The target is a DUF551 domain-containing protein from Enterobacterales.

Target sequence: MSEWIKCSEKYPGPQEWVLVYAKWANQQVICWDNISEKWTDFDEQTYHKEMFSHWQPLPPPPEDSCTN

Starting binder sequence: PSEEERYAEVILRIVRKYLSEEEAEEFEKLMREFLSLEKDGGAPFLKAFAVELHLNVEGAESPEEAREIAKEMLKKIRRKVRKLKKELS

Modelled complex:
Amino acid sequence: MSEWIKCSEKYPGPQEWVLVYAKWANQQVICWDNISEKWTDFDEQTYHKEMFSHWQPLPPPPEDSCTN
Amino acid sequence: PSEEERYAEVILRIVRKYLSEEEAEEFEKLMREFLSLEKDGGAPFLKAFAVELHLNVEGAESPEEAREIAKEMLKKIRRKVRKLKKELS
């Protein structure tokens, strides 16, 4: 059972990459910039803090026992 | 291998399934350039990159959709590397 954390309760840690959710936006991976209070994507595009309403920590990347 | 190299390997394994040989070679070259240029903080970026790629590919409804996802990720790493080179030149 995965739980989404409401941004109204708390935001992610500093410079933390997380999964975000908003009803009108698809789930995506984005970074929380606590200094500017904005979200930053892989292209360093910024989004207003209210762009996403929920977040959760990243799951680990898939493991492949053949490559370890 | 370093944490960054492990994440890079995961990313490359996924994209090789869907990209052409030429696109995969470009991706690999760009990934090597990224690892060379981004000395600090590369591991969190690559972890996030690998997670997004994996989740989107897993959600794809067809191999064609997965290929488009991989091509978008190629564009993103290309832009990131270009930015890093510009900042150092």
């Amino acid at each position: 059972m995965s739980e989404w954390i409401k941004c109204s309760e708390k935001y992610p840690g500093p410079q933390e990459w997380v999964l975000v959710y908003a009803k009108w936006a698809n789930q995506q991976v984005i970074c929380w910039d606590n200094i500017s209070e904005k979200w930053t994507d892989f292209d360093e595009q910024t989004y207003h803090k209210e762009m996403f309403s929920h977040w959760q920590p990243l799951p680990p990347p898939p493991e492949d026992s053949c490559t370890n | 291998p370093s944490e960054e190299e492990r994440y890079a390997e995961v990313i490359l394994r996924i994209v090789r399934k869907y990209l052409s040989e030429e696109e995969a070679e470009e991706f690999e070259k760009l990934m090597r350039e990224f690892l060379s240029l981004e000395k600090d903080g590369g591991a969190p970026f690559l972890k996030a990159f690998a997670v997004e790629l994996h989740l989107n590919v897993e959600g794809a409804e067809s191999p064609e959709e997965a290929r488009e996802i991989a091509k978008e990720m190629l564009k993103k790493i290309r832009r990131k590397v270009r930015k890093l080179k510009k900042e150092l030149s």

All structures here are computed, so every effect on binding is a prediction rather than a measurement.

Imagine a design that differs from the starting binder only by K83R, in helix 4. How would its affinity compare?

Prediction: Higher. K83 forms a salt bridge with the target's E44 and a hydrogen bond to the backbone of D43. R83 packs against and forms salt bridges with both acidic residues, and its hydrogen bond goes to the target's F42 backbone. Arginine's broad, charged tip probably spans this acidic pair better. K83R is carried forward into the best design so far.

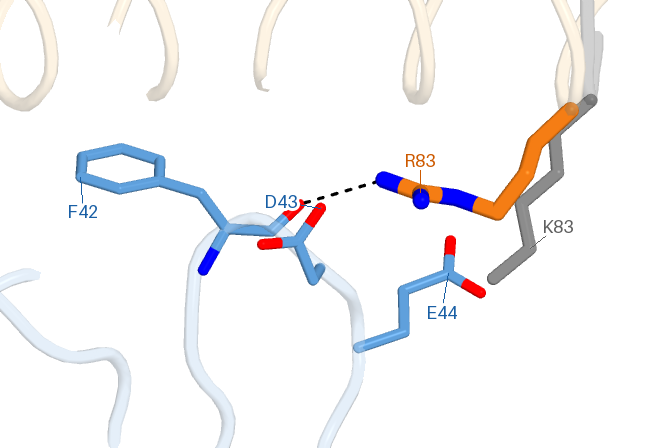
K83R beside the target's F42, D43 and E44, with the old side chain gray, the new one orange and target residues blue. In every panel, a dashed line is a polar contact in that particular model; the text goes by what most predictions agree on, which may be fewer bonds.

Is A48L+H54K, in helix 3, a help, a hindrance or neither?

Prediction: A major hindrance. L48 keeps alanine's contacts with the target's W17 and F42 and adds V29, while K54, like histidine, rests on the target's P62. Nearby, the binder's F45 loses contact with W17. Leucine may crowd this patch, but the paired mutations cannot be judged separately here.

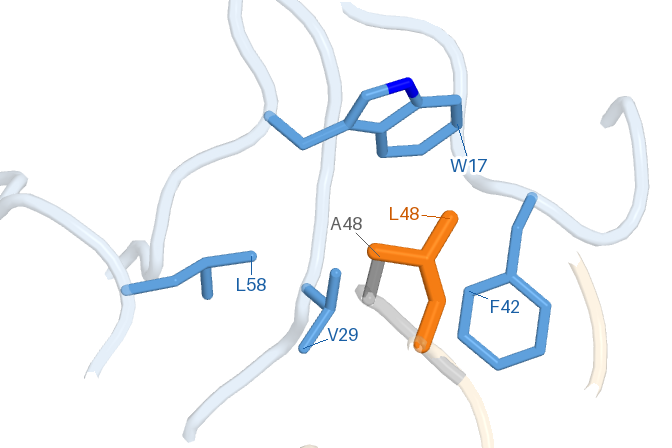
A48L with the target's W17, V29, F42 and L58.

In which direction does E52Y, in helix 3, shift affinity?

Prediction: Neither; affinity is likely about unchanged. Tyrosine preserves packing on the target's V29 and F42 but loses glutamate's hydrogen bond to the V29 backbone. The binder's R83 also loses its backbone hydrogen bond, while its K76 gains a salt bridge to the target's D43. These changes may offset one another, and E52 stays.

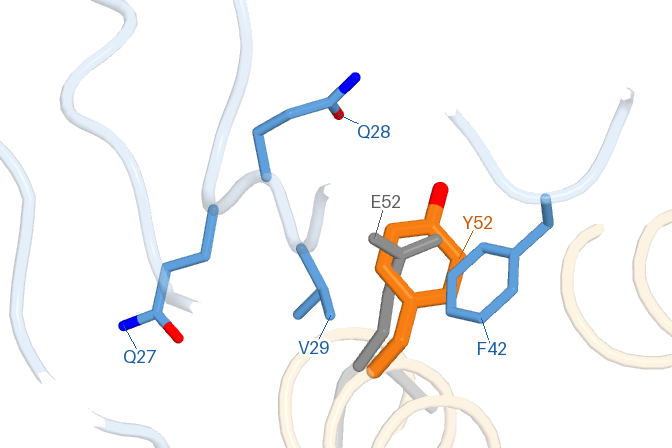
E52Y with the target's Q27, Q28, V29 and F42.

Would you expect R83V to loosen the binder's hold?

Prediction: Yes, it loosens. Valine only grazes the target's E44, giving up arginine's salt bridges and backbone hydrogen bond. It seems too short and nonpolar for this acidic site, even with the binder's K76 now pairing with the target's D43.

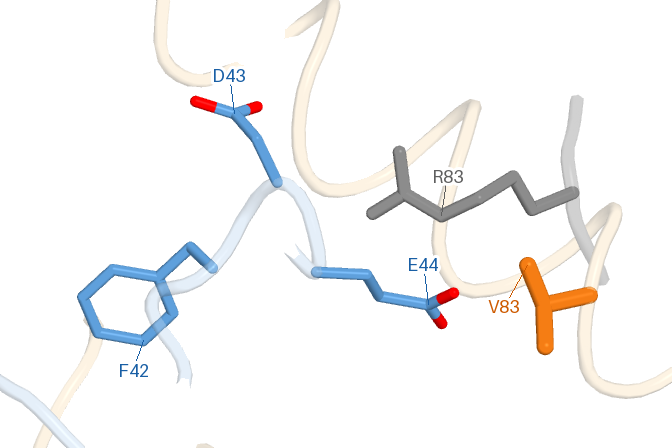
R83V with the target's F42, D43 and E44.

Should you expect V10I+K76L+L88N to boost binding?

Prediction: Yes, a boost is likely. In helix 1, I10 extends valine's packing on the target's P62 to P61. In helix 4, L76 lies against the target's F42 as lysine did, and position 88 makes no lasting target contact before or after. Better nonpolar packing is a plausible cause, though no single mutation can take the credit. All three are carried forward.

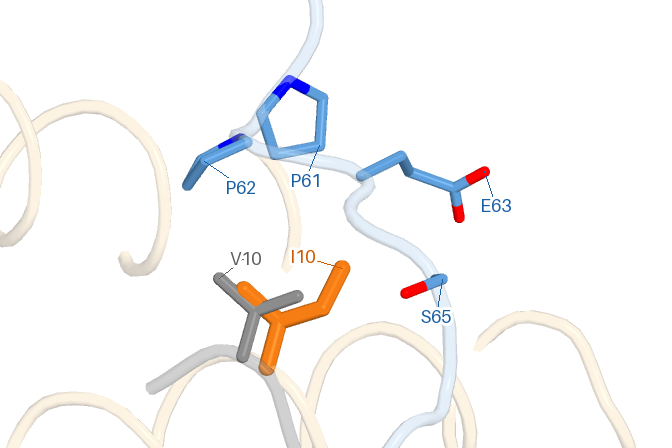
V10I with the target's P61, P62, E63 and S65.

Which word fits the binding of F45E+R83K: stronger or weaker?

Prediction: Much weaker. No reliable bound arrangement emerges, so the new contacts are unknown. The design replaces F45, in helix 3, which packs against the target's W17 and F42, and undoes the earlier gain at position 83. A carboxylate is probably a poor partner for those aromatic rings, but its share of the loss is not isolated.

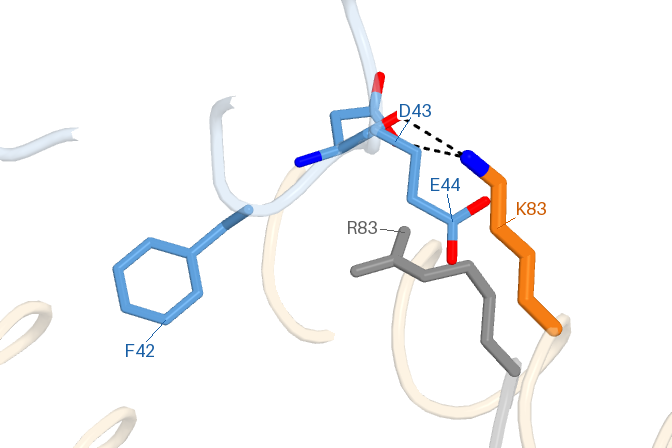
R83K with the target's F42, D43 and E44.

Suppose the best design so far changes only by E52R. How would its affinity compare?

Prediction: Comparable. Arginine packs on the target's V29 and F42 but lacks glutamate's hydrogen bond to the V29 backbone. With glutamate, tyrosine and arginine all faring alike, packing seems to matter more here than charge. E52 is retained.

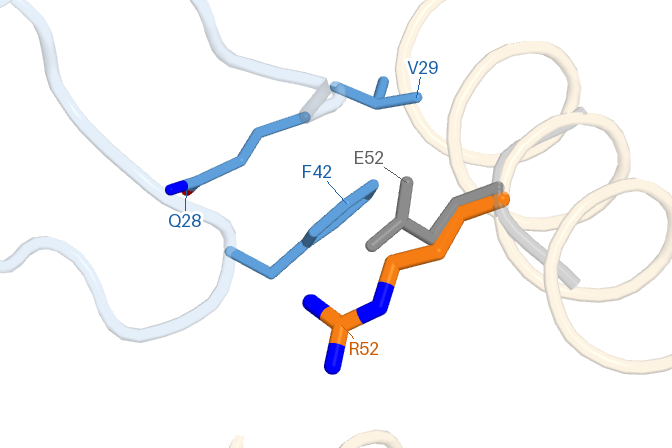
E52R with the target's Q28, V29 and F42.

What is your verdict on R83M: help, hindrance or neither?

Prediction: A hindrance. Methionine still lies against the target's D43 and E44, but it forms neither the salt bridges nor the hydrogen bond to the F42 backbone. Together with valine, it suggests that this position needs charge and hydrogen bonding as well as reach.

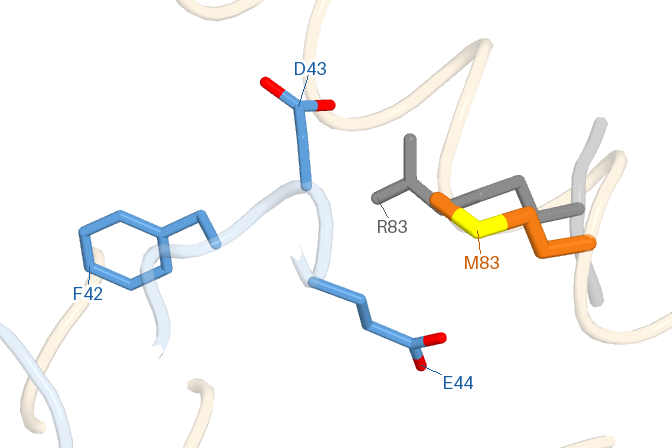
R83M with the target's F42, D43 and E44.

Which way does E52D+H54G+R83K move affinity?

Prediction: Sharply downward, with no dependable model of the complex. The mutations shorten the binder side chain that meets the target's V29 and F42, remove the ring resting on its P62, and return lysine to position 83. Glycine may also destabilize helix 3. Any or all of these could contribute.

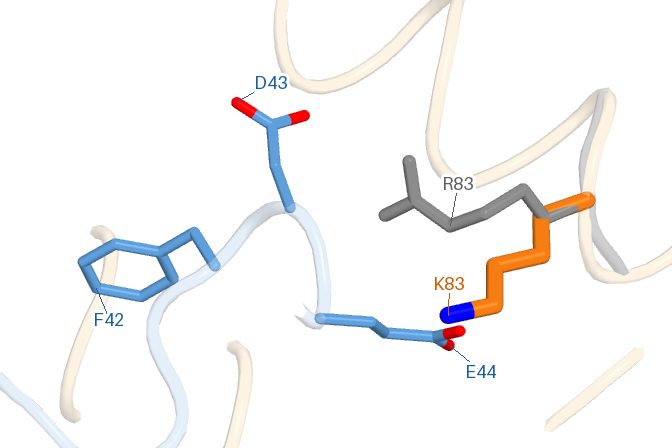
R83K, with the variant overlaid on the earlier design's pose, near the target's F42, D43 and E44.

Does E9R+K47R loosen the binder's grip?

Prediction: No, it tightens it. In helix 1, E9 has no stable target contact, whereas R9 forms a salt bridge with the target's D64. In helix 3, R47 packs on the target's P61, as lysine did. The salt bridge is the visible gain, but this design alone cannot show which mutation matters. Both join the best design so far.

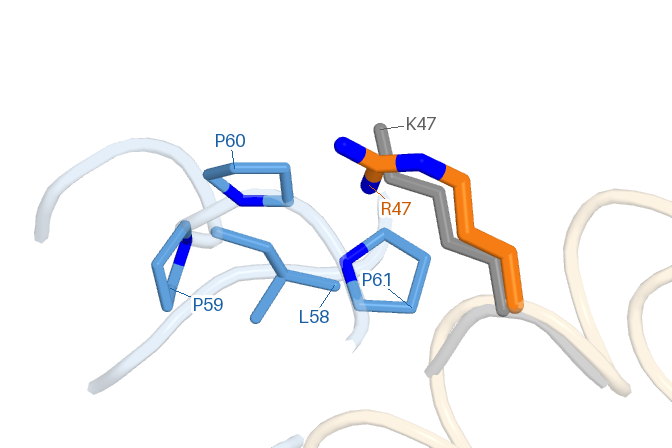
K47R with the target's L58, P59, P60 and P61.

Is H54W likely to boost binding?

Prediction: No, expect about the same. Tryptophan widens histidine's contact with the target's P62 to include P59 and P61. Meanwhile, the binder's R47 leaves P61 and hydrogen-bonds to the target's L58 backbone. The larger ring may simply trade one contact for another, and H54 remains.

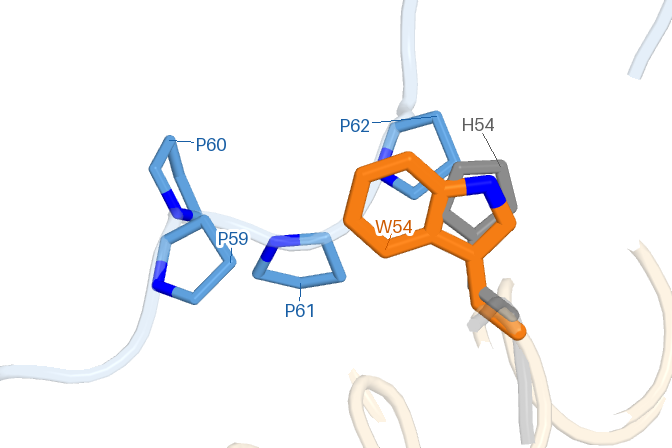
H54W with the target's P59, P60, P61 and P62.

Does R9N make binding stronger or weaker?

Prediction: Neither; about equal. Asparagine loses the salt bridge to the target's D64 and finds no lasting replacement. That bridge therefore seems to add little, and the gain from E9R+K47R may come from R47 or from removing the negative charge of E9. R9 stays.

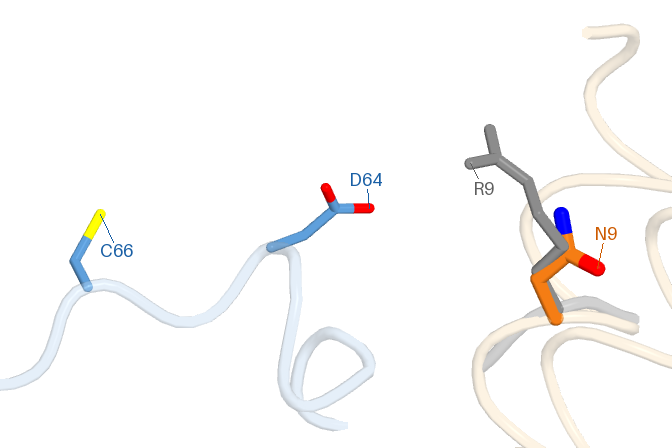
R9N with the target's D64 and C66.

Picture the best design so far with R47A as its only mutation. How would its affinity compare?

Prediction: Lower. Arginine packs against the target's P61, which alanine hardly reaches. Lysine also made this contact, so a long side chain lying along the proline ring appears useful.

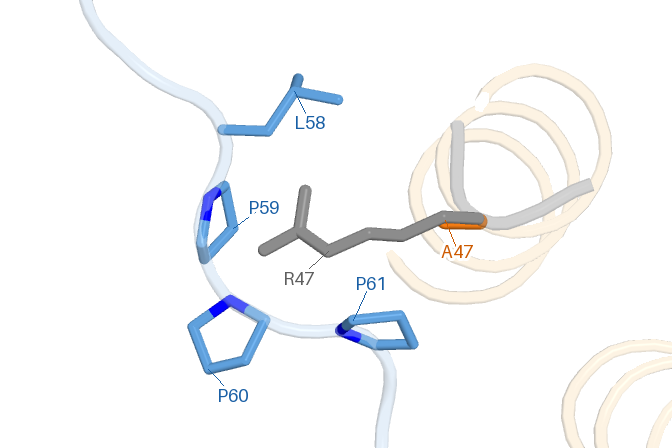
R47A with the target's L58, P59, P60 and P61.

Would you call I10Y a help, a hindrance or neither?

Prediction: A hindrance. In the best design so far, I10 packs on the target's P62 and D64; tyrosine keeps only P62. New contacts from the binder's R47 to the target's L58 backbone, and from its A50 to P61, do not appear to compensate. A compact, branched side chain probably fits better than a large ring.

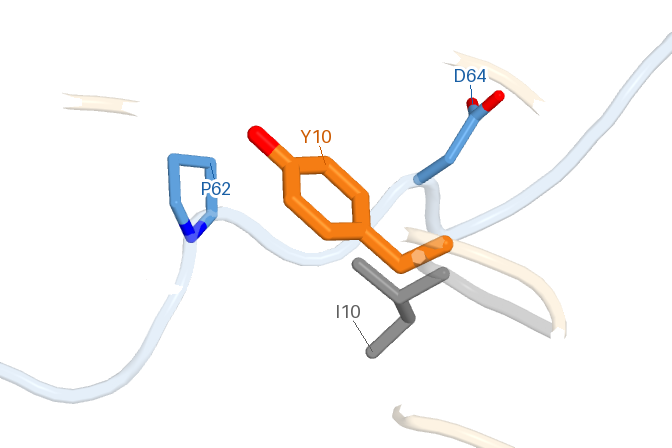
I10Y with the target's P62 and D64.

In which direction does F49Q+R83D push affinity?

Prediction: Far downward, and the binder has no trustworthy placement on the target. F49Q removes a helix 3 ring that packs on the target's F42. R83D puts a negative charge where arginine paired with the target's D43 and E44. Lost packing and charge repulsion are both plausible, but cannot be separated.

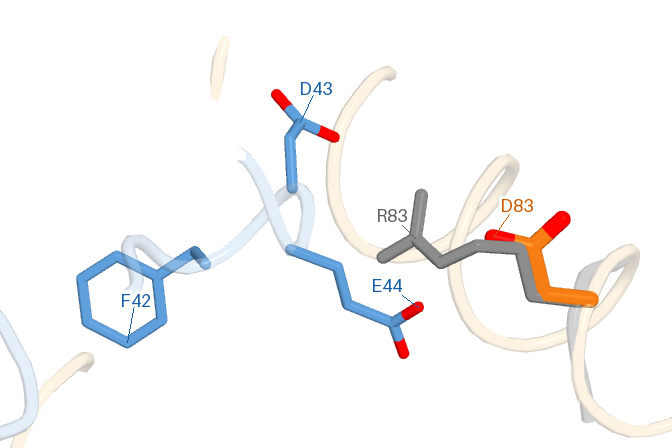
R83D, with the variant overlaid on the earlier design's pose, near the target's F42, D43 and E44.

Would A50M, in helix 3, loosen the binder's hold?

Prediction: Yes, it loosens. Alanine only brushes the target's P61 and P62, while methionine packs on both, and the binder's R47 gains a hydrogen bond to the target's P59 backbone. However, the binder's V51 loses P61. The added bulk may disturb a fit that is already close.

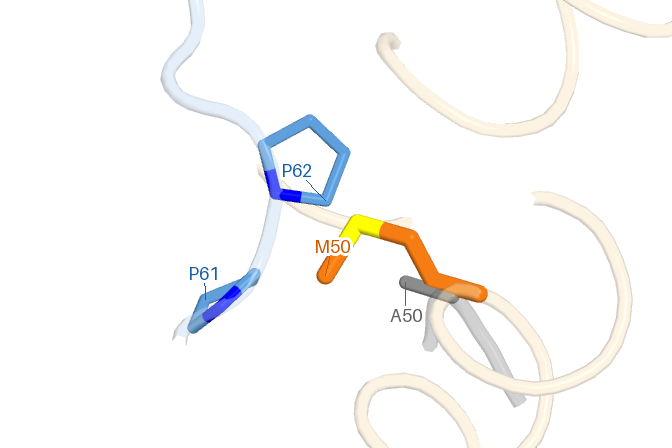
A50M with the target's P61 and P62.

Should you expect H54K by itself to boost binding?

Prediction: No, expect a decline. Lysine touches the target's P62 just as histidine does, so the contacts do not explain the loss. Since tryptophan is tolerated, a flat ring may suit the proline better than a flexible, charged chain. The drop is smaller than with A48L+H54K, hinting that A48L carries its own cost.

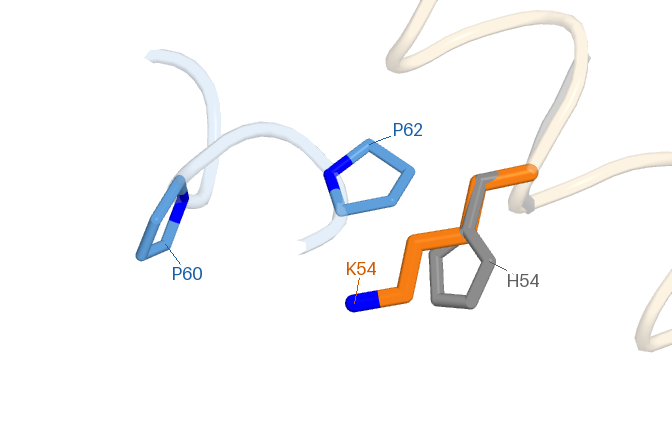
H54K with the target's P60 and P62.

The best design overall carries E9R+V10I+K47R+K76L+K83R+L88N. It is predicted to bind far better than the starting binder, with a confidently modelled interface.

Final binder sequence: PSEEERYARIILRIVRKYLSEEEAEEFEKLMREFLSLEKDGGAPFLRAFAVELHLNVEGAESPEEAREIAKEMLKLIRRKVRRLKKENS

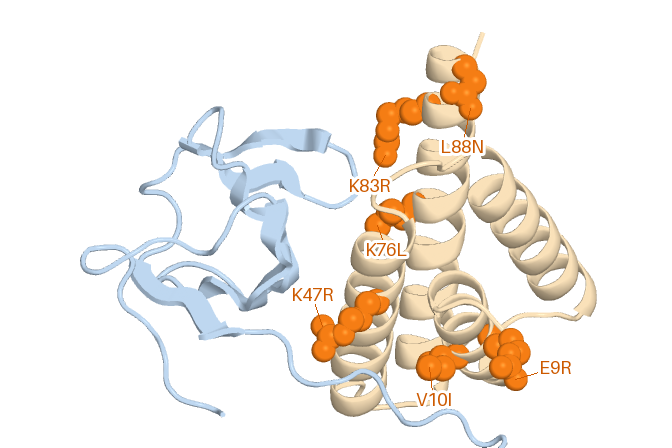
The whole final complex, with the target pale blue, the binder pale orange and side chains that differ from the start as orange spheres.

At the target's acidic D43 and E44, the predictions favor arginine at binder position 83, alongside salt bridges from R79 and K80. Lysine, valine and methionine all fare worse there. On the target's W17, V29 and F42, they favor keeping the binder's aromatic F45 and F49, small A48 and nonpolar L76, although these positions change only in combinations. Binder position 52 accepts varied side chains that preserve its packing.

Along the target's P59, P61 and P62, the predictions favor a long arginine at binder position 47, a compact aliphatic residue at 10, a small one at 50 and a ring at 54, with Y7 and V51 completing the packing. The salt bridge from binder position 9 to the target's D64 appears optional. The changes to avoid are removing the positive charge at 83, trimming 47 to alanine, placing lysine at 54, and adding bulk at 10, 50 and possibly 48.